Researcher: The starting design is a 73-residue minibinder, and its target is the regulator of nucleoside diphosphate kinase from Pseudomonas.

Target sequence: MRHAAPITVSTVDLPHLEQLLDELPEFGPIAEALDEELSRARVVPPEQIDSVVTMNSRVLCREADSGKEYQITLVYPRDAGEEGRVSVLAPAGSVLLGAHVGEILSWPVPGGKERRVELMSLETAVGRSDSHALSE

Starting design: MRYTQEELKEIVKKAYEEKGSIKVLEDSNFPDESLENYLFEAYRDDDGRIVANAYAYDEDTGIYQVAAIVLLQ

This is the structural model for those sequences.
């Protein structure tokens, strides 16, 4: 497993992630790992998510070696058609889901290398920033 | 229908090479016919179609970016 503790997933995201996995034409290692993490995930309402990457989160990453900063939006494959959007089933996306602000993340890249980034900040899906965002 | 990564690679390669036999839904014009550093995902789109994303590797960010979307069925 990629995490010692269960990741936190919202009640909104869980059924969509499960449907995504049910529809995959073939399970690769990333899909298999995601399925295992979802089976043991801590599931909470979205208003209880704090400082954890969820689906459609916009994250600011800082590359470990260069200090270069860039934004990634974590999305489902059908939404990955624009620059900066990363599928949850791609290498970078698979480590972002459930990550905490301040965490150092790494994923494989071509050439047998790894990209290492720090998760500097995140902004969750629309609707929390302007509303009473607390559980009701 | 189930697809392997190698099958998806060949389907996308054919869509690039053979006009009209496999429908390309979006096209970012990728000239690298080897597709060696590409990643492929098949999924159901919002219209209920089965499509494949072909991702090109972006060395600056270490992430894969969509280069083409191809209709599978």
């Amino acid at each position: 497993m990629r995490h010692a503790a269960p990741i936190t997933v919202s009640t909104v995201d869980l059924p969509h992630l499960e449907q995504l996995l049910d529809e995959l034409p073939e399970f690769g290692p990333i899909a298999e790992a995601l399925d295992e993490e979802l089976s043991r995930a801590r599931v909470v309402p979205p208003e209880q998510i704090d400082s954890v990457v969820t689906m459609n989160s916009r994250v600011l990453c800082r590359e470990a070696d260069s200090g270069k900063e860039y934004q990634i939006t974590l999305v489902y494959p059908r939404d990955a058609g624009e620059e900066g959007r990363v599928s949850v089933l791609a290498p970078a996306g698979s480590v972002l889901l459930g990550a905490h602000v301040g965490e150092i993340l790494s994923w494989p890249v071509p050439g047998g290398k790894e990209r290492r980034v720090e998760l500097m900040s995140l902004e969750t899906a629309v609707g929390r920033s302007d509303s009473h965002a607390l559980s009701e | 229908m189930r697809y392997t990564q190698e099958e998806l690679k060949e389907i996308v390669k054919k869509a690039y090479e053979e006009k009209g036999s496999i429908k390309v839904l979006e096209d970012s014009n990728f000239p690298d016919e080897s597709l060696e550093n590409y990643l492929f995902e098949a999924y159901r789109d919002d219209d209920g179609r089965i499509v494949a994303n072909a991702y090109a590797y972006d060395e600056d960010t270490g992430i894969y970016q969509v280069a083409a979307i191809v209709l599978l069925q």

How does the binder sit?

Modeller: Mostly through its three strands and their loops. Its Glu41, Tyr43, Asp46 and Asn53 meet the target around Pro77, Arg78 and Ser87, while its Leu39 rests on the target's Ala90 and Pro91. Binder residues 59 to 62 make backbone hydrogen bonds to the target's Tyr70, Trp107 and Arg115. All structures and binding outcomes here are computer predictions, not measurements.

Researcher: Can a variant with leucine 39 to phenylalanine and isoleucine 63 to valine out-bind the starting design?

Modeller: No, it is predicted to tie. Phe39 trades the target's Ala90 and Pro91 for Ile30. Val63 keeps the target's Val86, leaves Ile72 and reaches Ala92 and Trp107. The binder's Asn37 and Asp60 lose contacts too, so gains and losses may cancel. The start remains the parent sequence, the design on which substitutions are made.

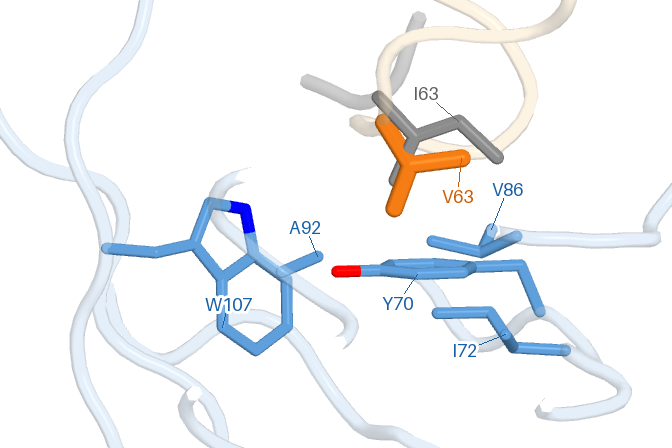
Isoleucine 63 to valine near the target's Ile72, Val86, Ala92 and Trp107, with the old side chain gray, the new one orange and target residues blue. Throughout, dashed lines are the polar contacts of just the one model drawn; the description keeps to bonds found in a majority of the models.

Researcher: Is predicted binding better after isoleucine 22 to valine with leucine 39 to phenylalanine, or not?

Modeller: Not better; about the same. Neither residue at 22 touches the target steadily. Phe39 adds the target's Ile30 to Ala90 and Pro91, without evident benefit. Neither substitution is kept.

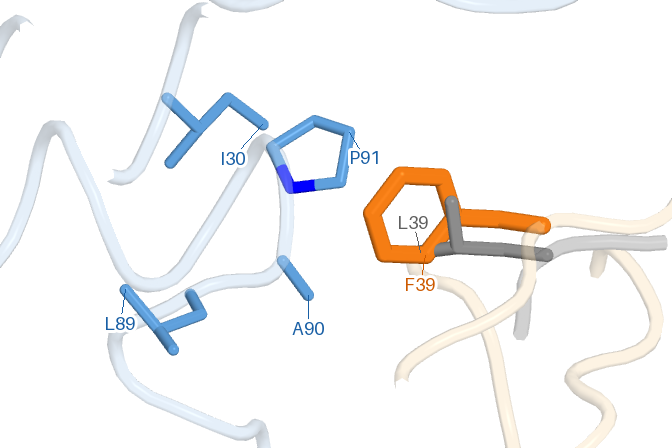
Leucine 39 to phenylalanine beside the target's Ile30, Ala90 and Pro91.

Researcher: Is it true that leucine 39 to phenylalanine alone would leave binding unaffected?

Modeller: Yes, essentially unaffected in the prediction. The ring covers the target's Ala90 and Pro91 just as leucine does, so either hydrophobic side chain seems adequate here. The parent sequence stays.

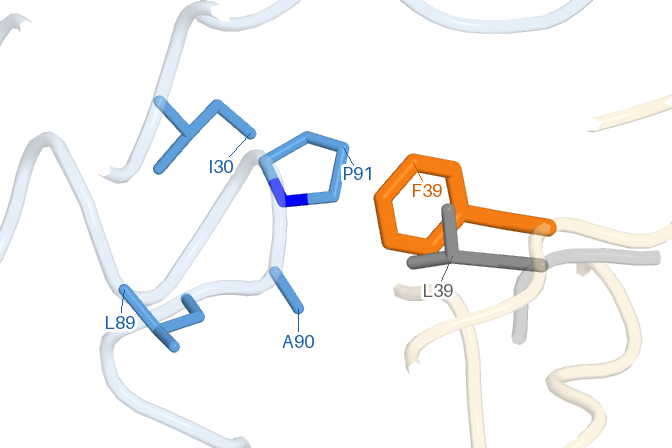
Leucine 39 to phenylalanine, with the target's Leu89, Ala90 and Pro91.

Researcher: With aspartate 46 to glutamate and threonine 61 to phenylalanine, does the binder lose or gain affinity?

Modeller: It loses predicted affinity, and the pair is dropped. In the parent sequence, Asp46 forms a salt bridge with the target's Arg78, and Thr61 lies against the target's Tyr70, its backbone bonding to Tyr70 and Arg115. A longer acid or a bulky ring could disturb these arrangements, but the variant cannot be placed reliably.

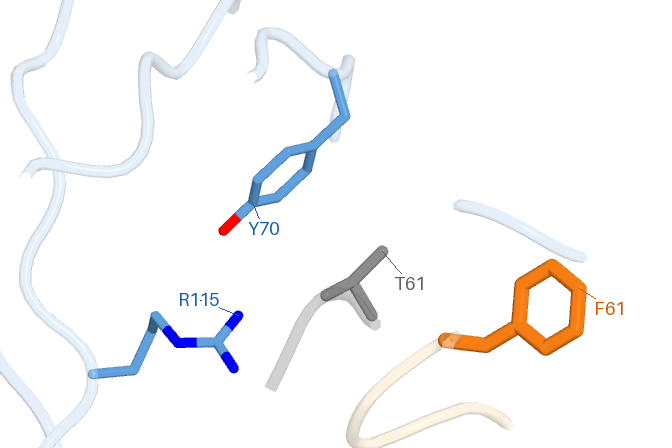
Threonine 61 to phenylalanine, laid onto the parent's pose near the target's Tyr70 and Arg115.

Researcher: Can leucine 39 to glutamate with tyrosine 43 to arginine out-bind the parent sequence?

Modeller: No, it is predicted to fall short, with an uncertain pose. Leu39 covers the target's nonpolar Ala90 and Pro91, and Tyr43 lies on its Pro77 and Arg78. An acid on the first patch or a positive charge beside Arg78 could each be costly. Both are left behind.

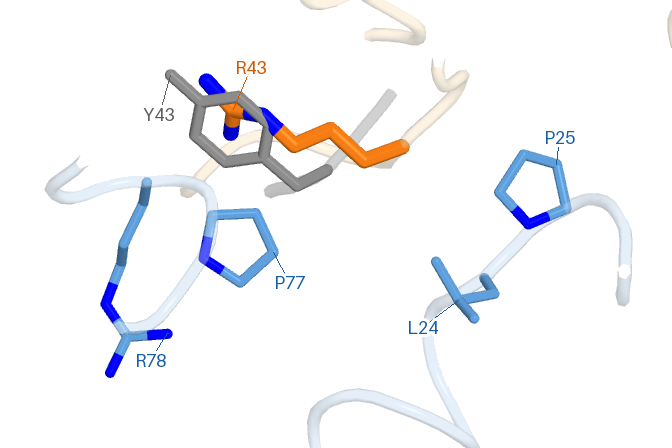
Tyrosine 43 to arginine near the target's Pro25, Pro77 and Arg78.

Researcher: Is binding better after lysine 23 to isoleucine and asparagine 37 to glycine, or not?

Modeller: Better, yes, by a large predicted margin, and this becomes the parent sequence. Lys23 has no steady contact, whereas Ile23 lies against the target's Glu26 and bonds to it through the backbone. The binder's Ser21 and Ile22 now hydrogen-bond to Glu26 too, and its Arg44 to the backbone of the target's Glu23. Gly37 only grazes the target's Pro110, where Asn37 rested, and the binder's Asp60 loses its bond to the target's Arg115. The new grip on Glu26 plausibly explains the gain, though neither substitution can be credited separately.

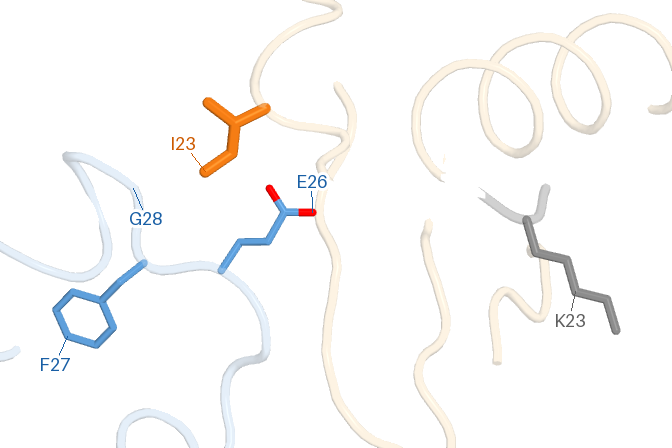
Lysine 23 to isoleucine by the target's Glu26, Phe27 and Gly28, with the old binder laid onto the new pose.

Researcher: Is it true that isoleucine 22 to glutamine with glutamate 36 to leucine would leave binding unaffected?

Modeller: No, binding is expected to drop. Gln22 shifts from the target's Glu26 to the Phe27 backbone, Gly28 and Pro29, and the binder's Ile23 loses Glu26 as well. Leu36 still touches the target's Pro110 but cannot make glutamate's hydrogen bond to the Gly111 backbone. New contacts elsewhere apparently fail to compensate, so the parent sequence stands.

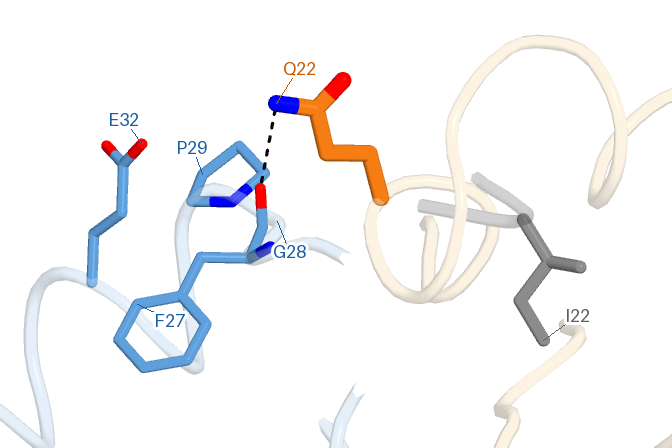
Isoleucine 22 to glutamine near the target's Phe27, Gly28 and Pro29, with the old binder laid onto the new pose.

Researcher: Does leucine 39 to isoleucine with tyrosine 43 to leucine lose or gain affinity?

Modeller: It loses a great deal of predicted affinity and is set aside. Ile39 keeps the contact with the target's Pro91. Leu43 holds the target's Pro77 but not Arg78, and the binder's Arg44 loses its bond to the target's Glu23. An aromatic face suits both proline and arginine, so the missing ring is a plausible cause, though this pair cannot establish it.

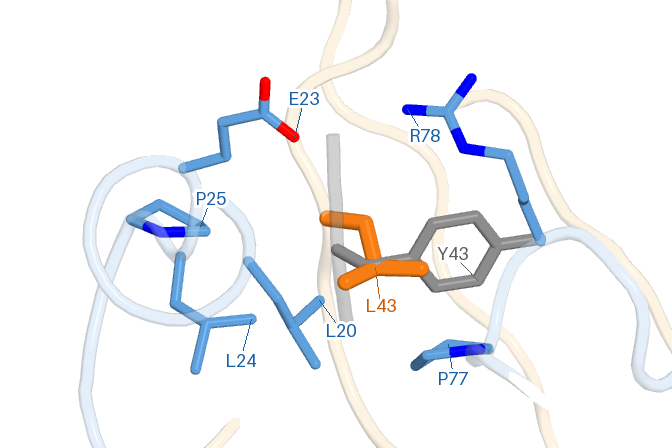
Tyrosine 43 to leucine, with the target's Glu23, Pro77 and Arg78.

Researcher: Can glutamate 41 to histidine with tyrosine 57 to proline out-bind the parent sequence?

Modeller: No, it falls far short in the prediction and has no dependable pose. Glu41 normally touches the target's Pro77 and hydrogen-bonds to Ser87, while Tyr57 covers the target's Val109 and Pro110. Histidine changes the bonding geometry, and proline, lacking a backbone NH, may disrupt the strand. Neither goes forward.

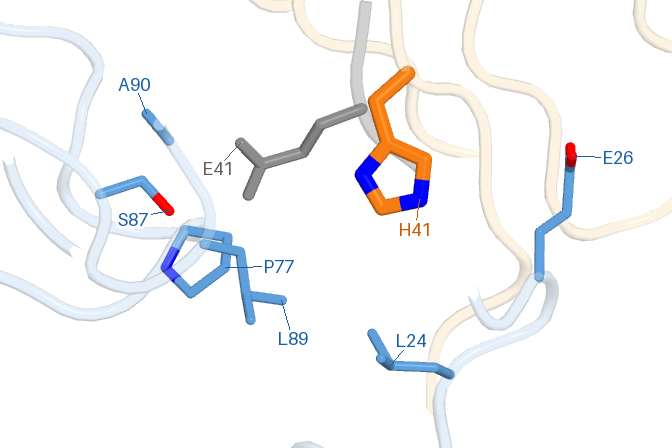
Glutamate 41 to histidine, laid onto the parent's pose near the target's Pro77, Ser87 and Leu89.

Researcher: Is binding better after isoleucine 22 to valine and isoleucine 63 to tryptophan, or not?

Modeller: Not. It is predicted to be far worse, and the pair is discarded. Ile22 bonds to the target's Glu26 through its backbone, and Ile63 nestles against the target's Ile72 and Val86. Tryptophan may be too large there, but the variant's placement is too uncertain to tell.

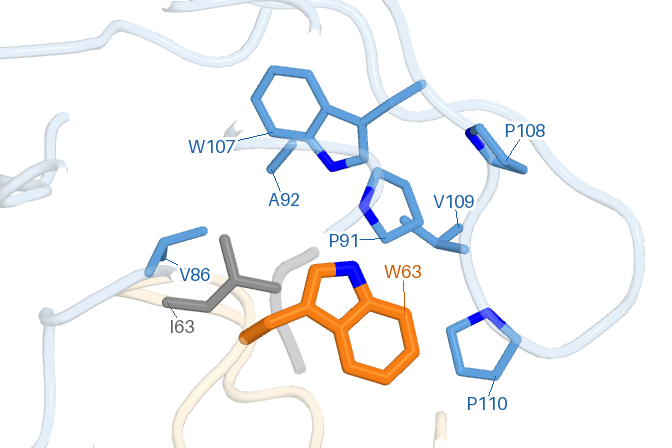
Isoleucine 63 to tryptophan among the target's Val86, Ala92 and Trp107.

Researcher: Is it true that isoleucine 22 to valine alone would leave binding unaffected?

Modeller: No, predicted binding rises, and Val22 joins the parent sequence. It makes the same backbone bond to the target's Glu26, so the contacts do not explain the gain. The result does point to Trp63 as the likely problem in the previous round.

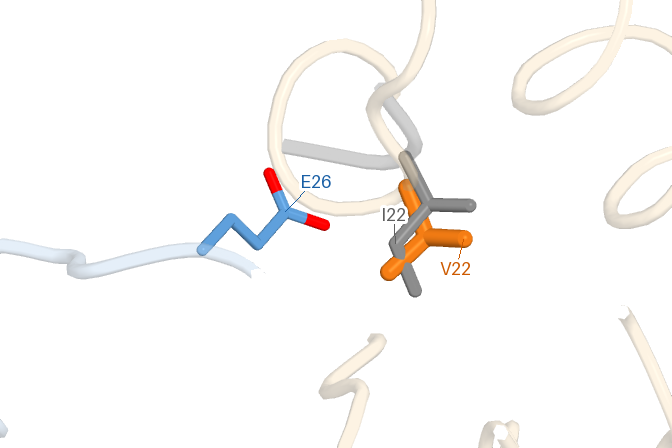
Isoleucine 22 to valine beside the target's Glu26.

Researcher: Does phenylalanine 30 to tyrosine with leucine 39 to phenylalanine lose or gain affinity?

Modeller: It gains predicted affinity, and both are carried forward. Binder position 30 has no steady target contact before or after. Leu39 touches only the target's Pro91 in this background, while Phe39 spans Ile30, Ala90 and Pro91. The binder's Ile63 and Gln65 also pick up the target's Gly84 and Glu83, respectively. Broader hydrophobic cover may help, but Phe39 was neutral earlier, so Tyr30 or the changed background could matter.

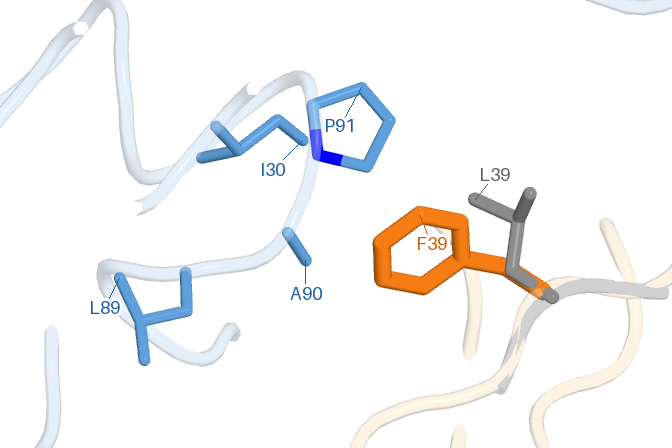
Leucine 39 to phenylalanine with the target's Ile30, Leu89, Ala90 and Pro91.

Researcher: Can the tyrosine 43 to glutamine variant out-bind the parent sequence?

Modeller: No, it is predicted to fall far short, with no trustworthy pose. This substitution comes alone, so the loss belongs to position 43. Glutamine presumably cannot replace the broad ring lying on the target's Pro77 and Arg78, which fits the arginine and leucine rounds. Tyr43 stays.

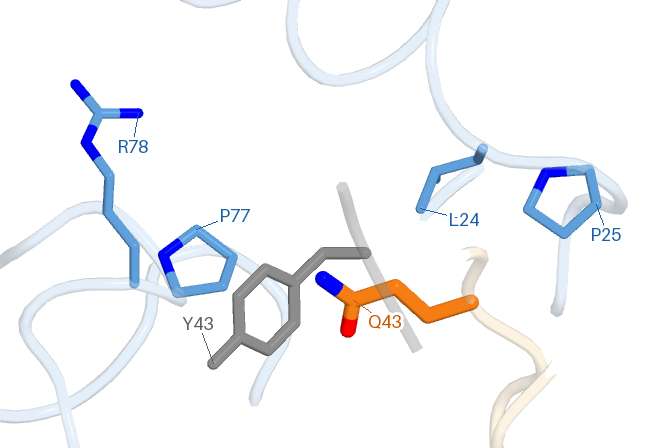
Tyrosine 43 to glutamine near the target's Leu24, Pro25, Pro77 and Arg78.

Researcher: Is binding better after alanine 42 to aspartate and threonine 61 to glutamate, or not?

Modeller: Not. It is far worse in the prediction, so neither is kept. Ala42 just brushes the target's Leu24, Pro25 and Glu26, where another acid could be repelled. Glu61 might unsettle the loop that holds the target's Tyr70 and Arg115. With the pose unresolved, both remain guesses.

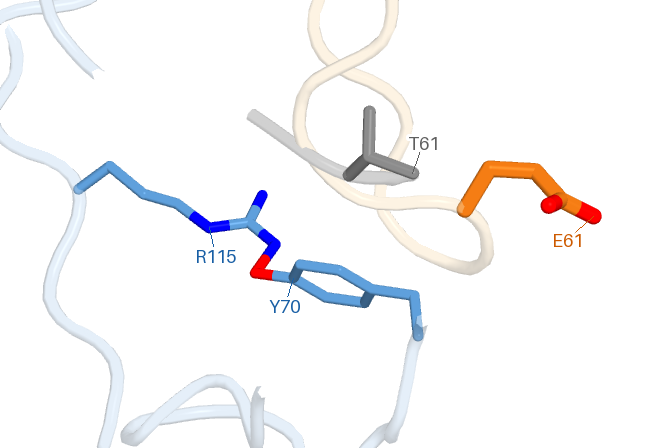
Threonine 61 to glutamate beside the target's Tyr70 and Arg115.

Researcher: Is it true that glutamate 41 to valine would leave binding unaffected?

Modeller: No, predicted binding drops sharply, and no clear pose emerges. Valine's side chain cannot make glutamate's hydrogen bond to the target's Ser87. Given the histidine variant too, glutamate's particular reach and geometry seem important. Glu41 stays.

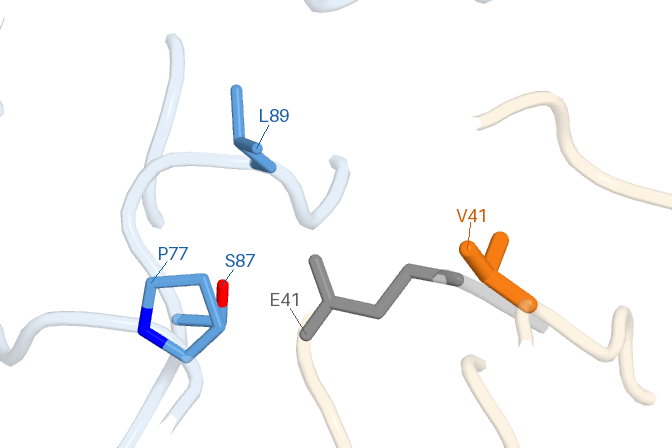
Glutamate 41 to valine, laid onto the parent's pose near the target's Pro77, Ser87 and Leu89.

Researcher: Does tyrosine 64 to asparagine with glutamine 65 to tyrosine lose or gain affinity?

Modeller: It loses heavily in predicted affinity, leaving the parent sequence unchanged. Tyr64 rests on the target's Pro91 and Pro110, whereas the small, polar Asn64 hardly reaches its Val86 and Pro91. Gln65 touches the target's Glu83 and bonds to the Gly84 backbone, but Tyr65 finds no lasting partner. Either loss could matter, as could the binder's Arg44 losing its bond to the target's Glu23.

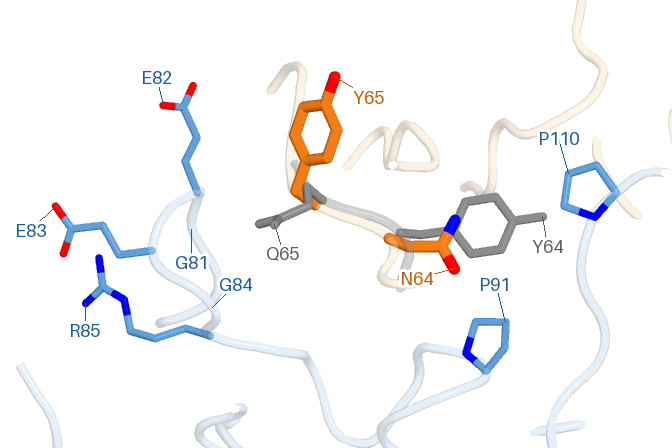
Tyrosine 64 to asparagine and glutamine 65 to tyrosine, with the target's Glu83, Gly84, Pro91 and Pro110.

Researcher: Can glutamate 41 to valine with isoleucine 63 to threonine out-bind the parent sequence?

Modeller: No, it is predicted to fall far short and is dropped. Val41 touches the target's Pro77 and Leu89 but lacks the Ser87 bond. Thr63 keeps the target's Ile72, trading Gly84 and Ala92 for Val86. The binder's Val22, Ile23 and Arg44 also lose their hydrogen bonds to the target. Val41 alone already costs heavily, so threonine's share is unclear.

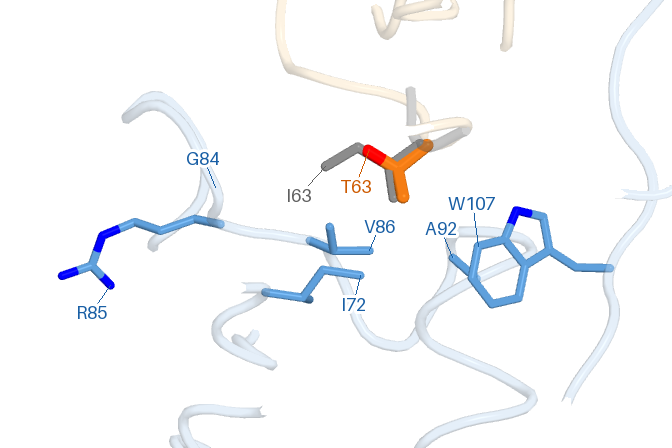
Isoleucine 63 to threonine among the target's Ile72, Gly84, Val86 and Ala92.

Researcher: Which design is best overall?

Modeller: The one carrying Val22, Ile23, Tyr30, Gly37 and Phe39. It is predicted to bind far better than the start, with a confidently modelled interface.

Final design: MRYTQEELKEIVKKAYEEKGSVIVLEDSNYPDESLEGYFFEAYRDDDGRIVANAYAYDEDTGIYQVAAIVLLQ

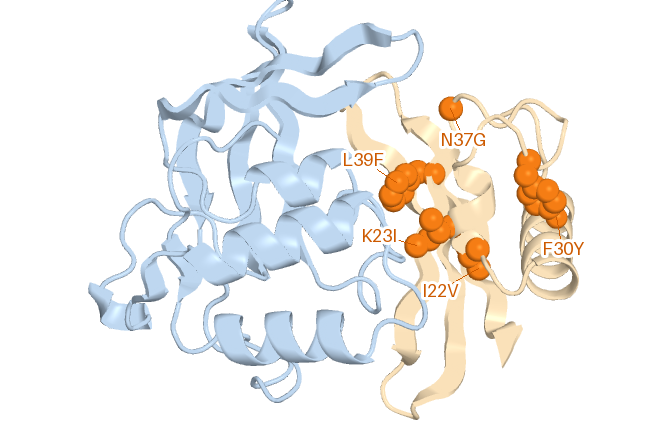
The final complex, with the target pale blue, the binder pale orange and side chains that differ from the start as orange spheres.

Researcher: What does this target want from a binder?

Modeller: The predictions most clearly favor Tyr43 against the target's Pro77 and Arg78, and Glu41 bonding to its Ser87. They also favor binder residues 21 to 23 gripping the target's Glu26, with valine at 22 and isoleucine at 23, the latter accompanied by Gly37. Position 39 suits leucine or phenylalanine over the target's Ala90 and Pro91, and 63 a modest hydrophobic side chain near its Ile72.

On evidence from paired substitutions only, they favor keeping the binder's Glu36, Asp46, Thr61 and Gln65 for their polar contacts, and Tyr57 and Tyr64 against the target's prolines. They argue against removing the ring at 43 or the glutamate at 41 and, less certainly, against acids at 39 or 42, tryptophan at 63 and proline at 57.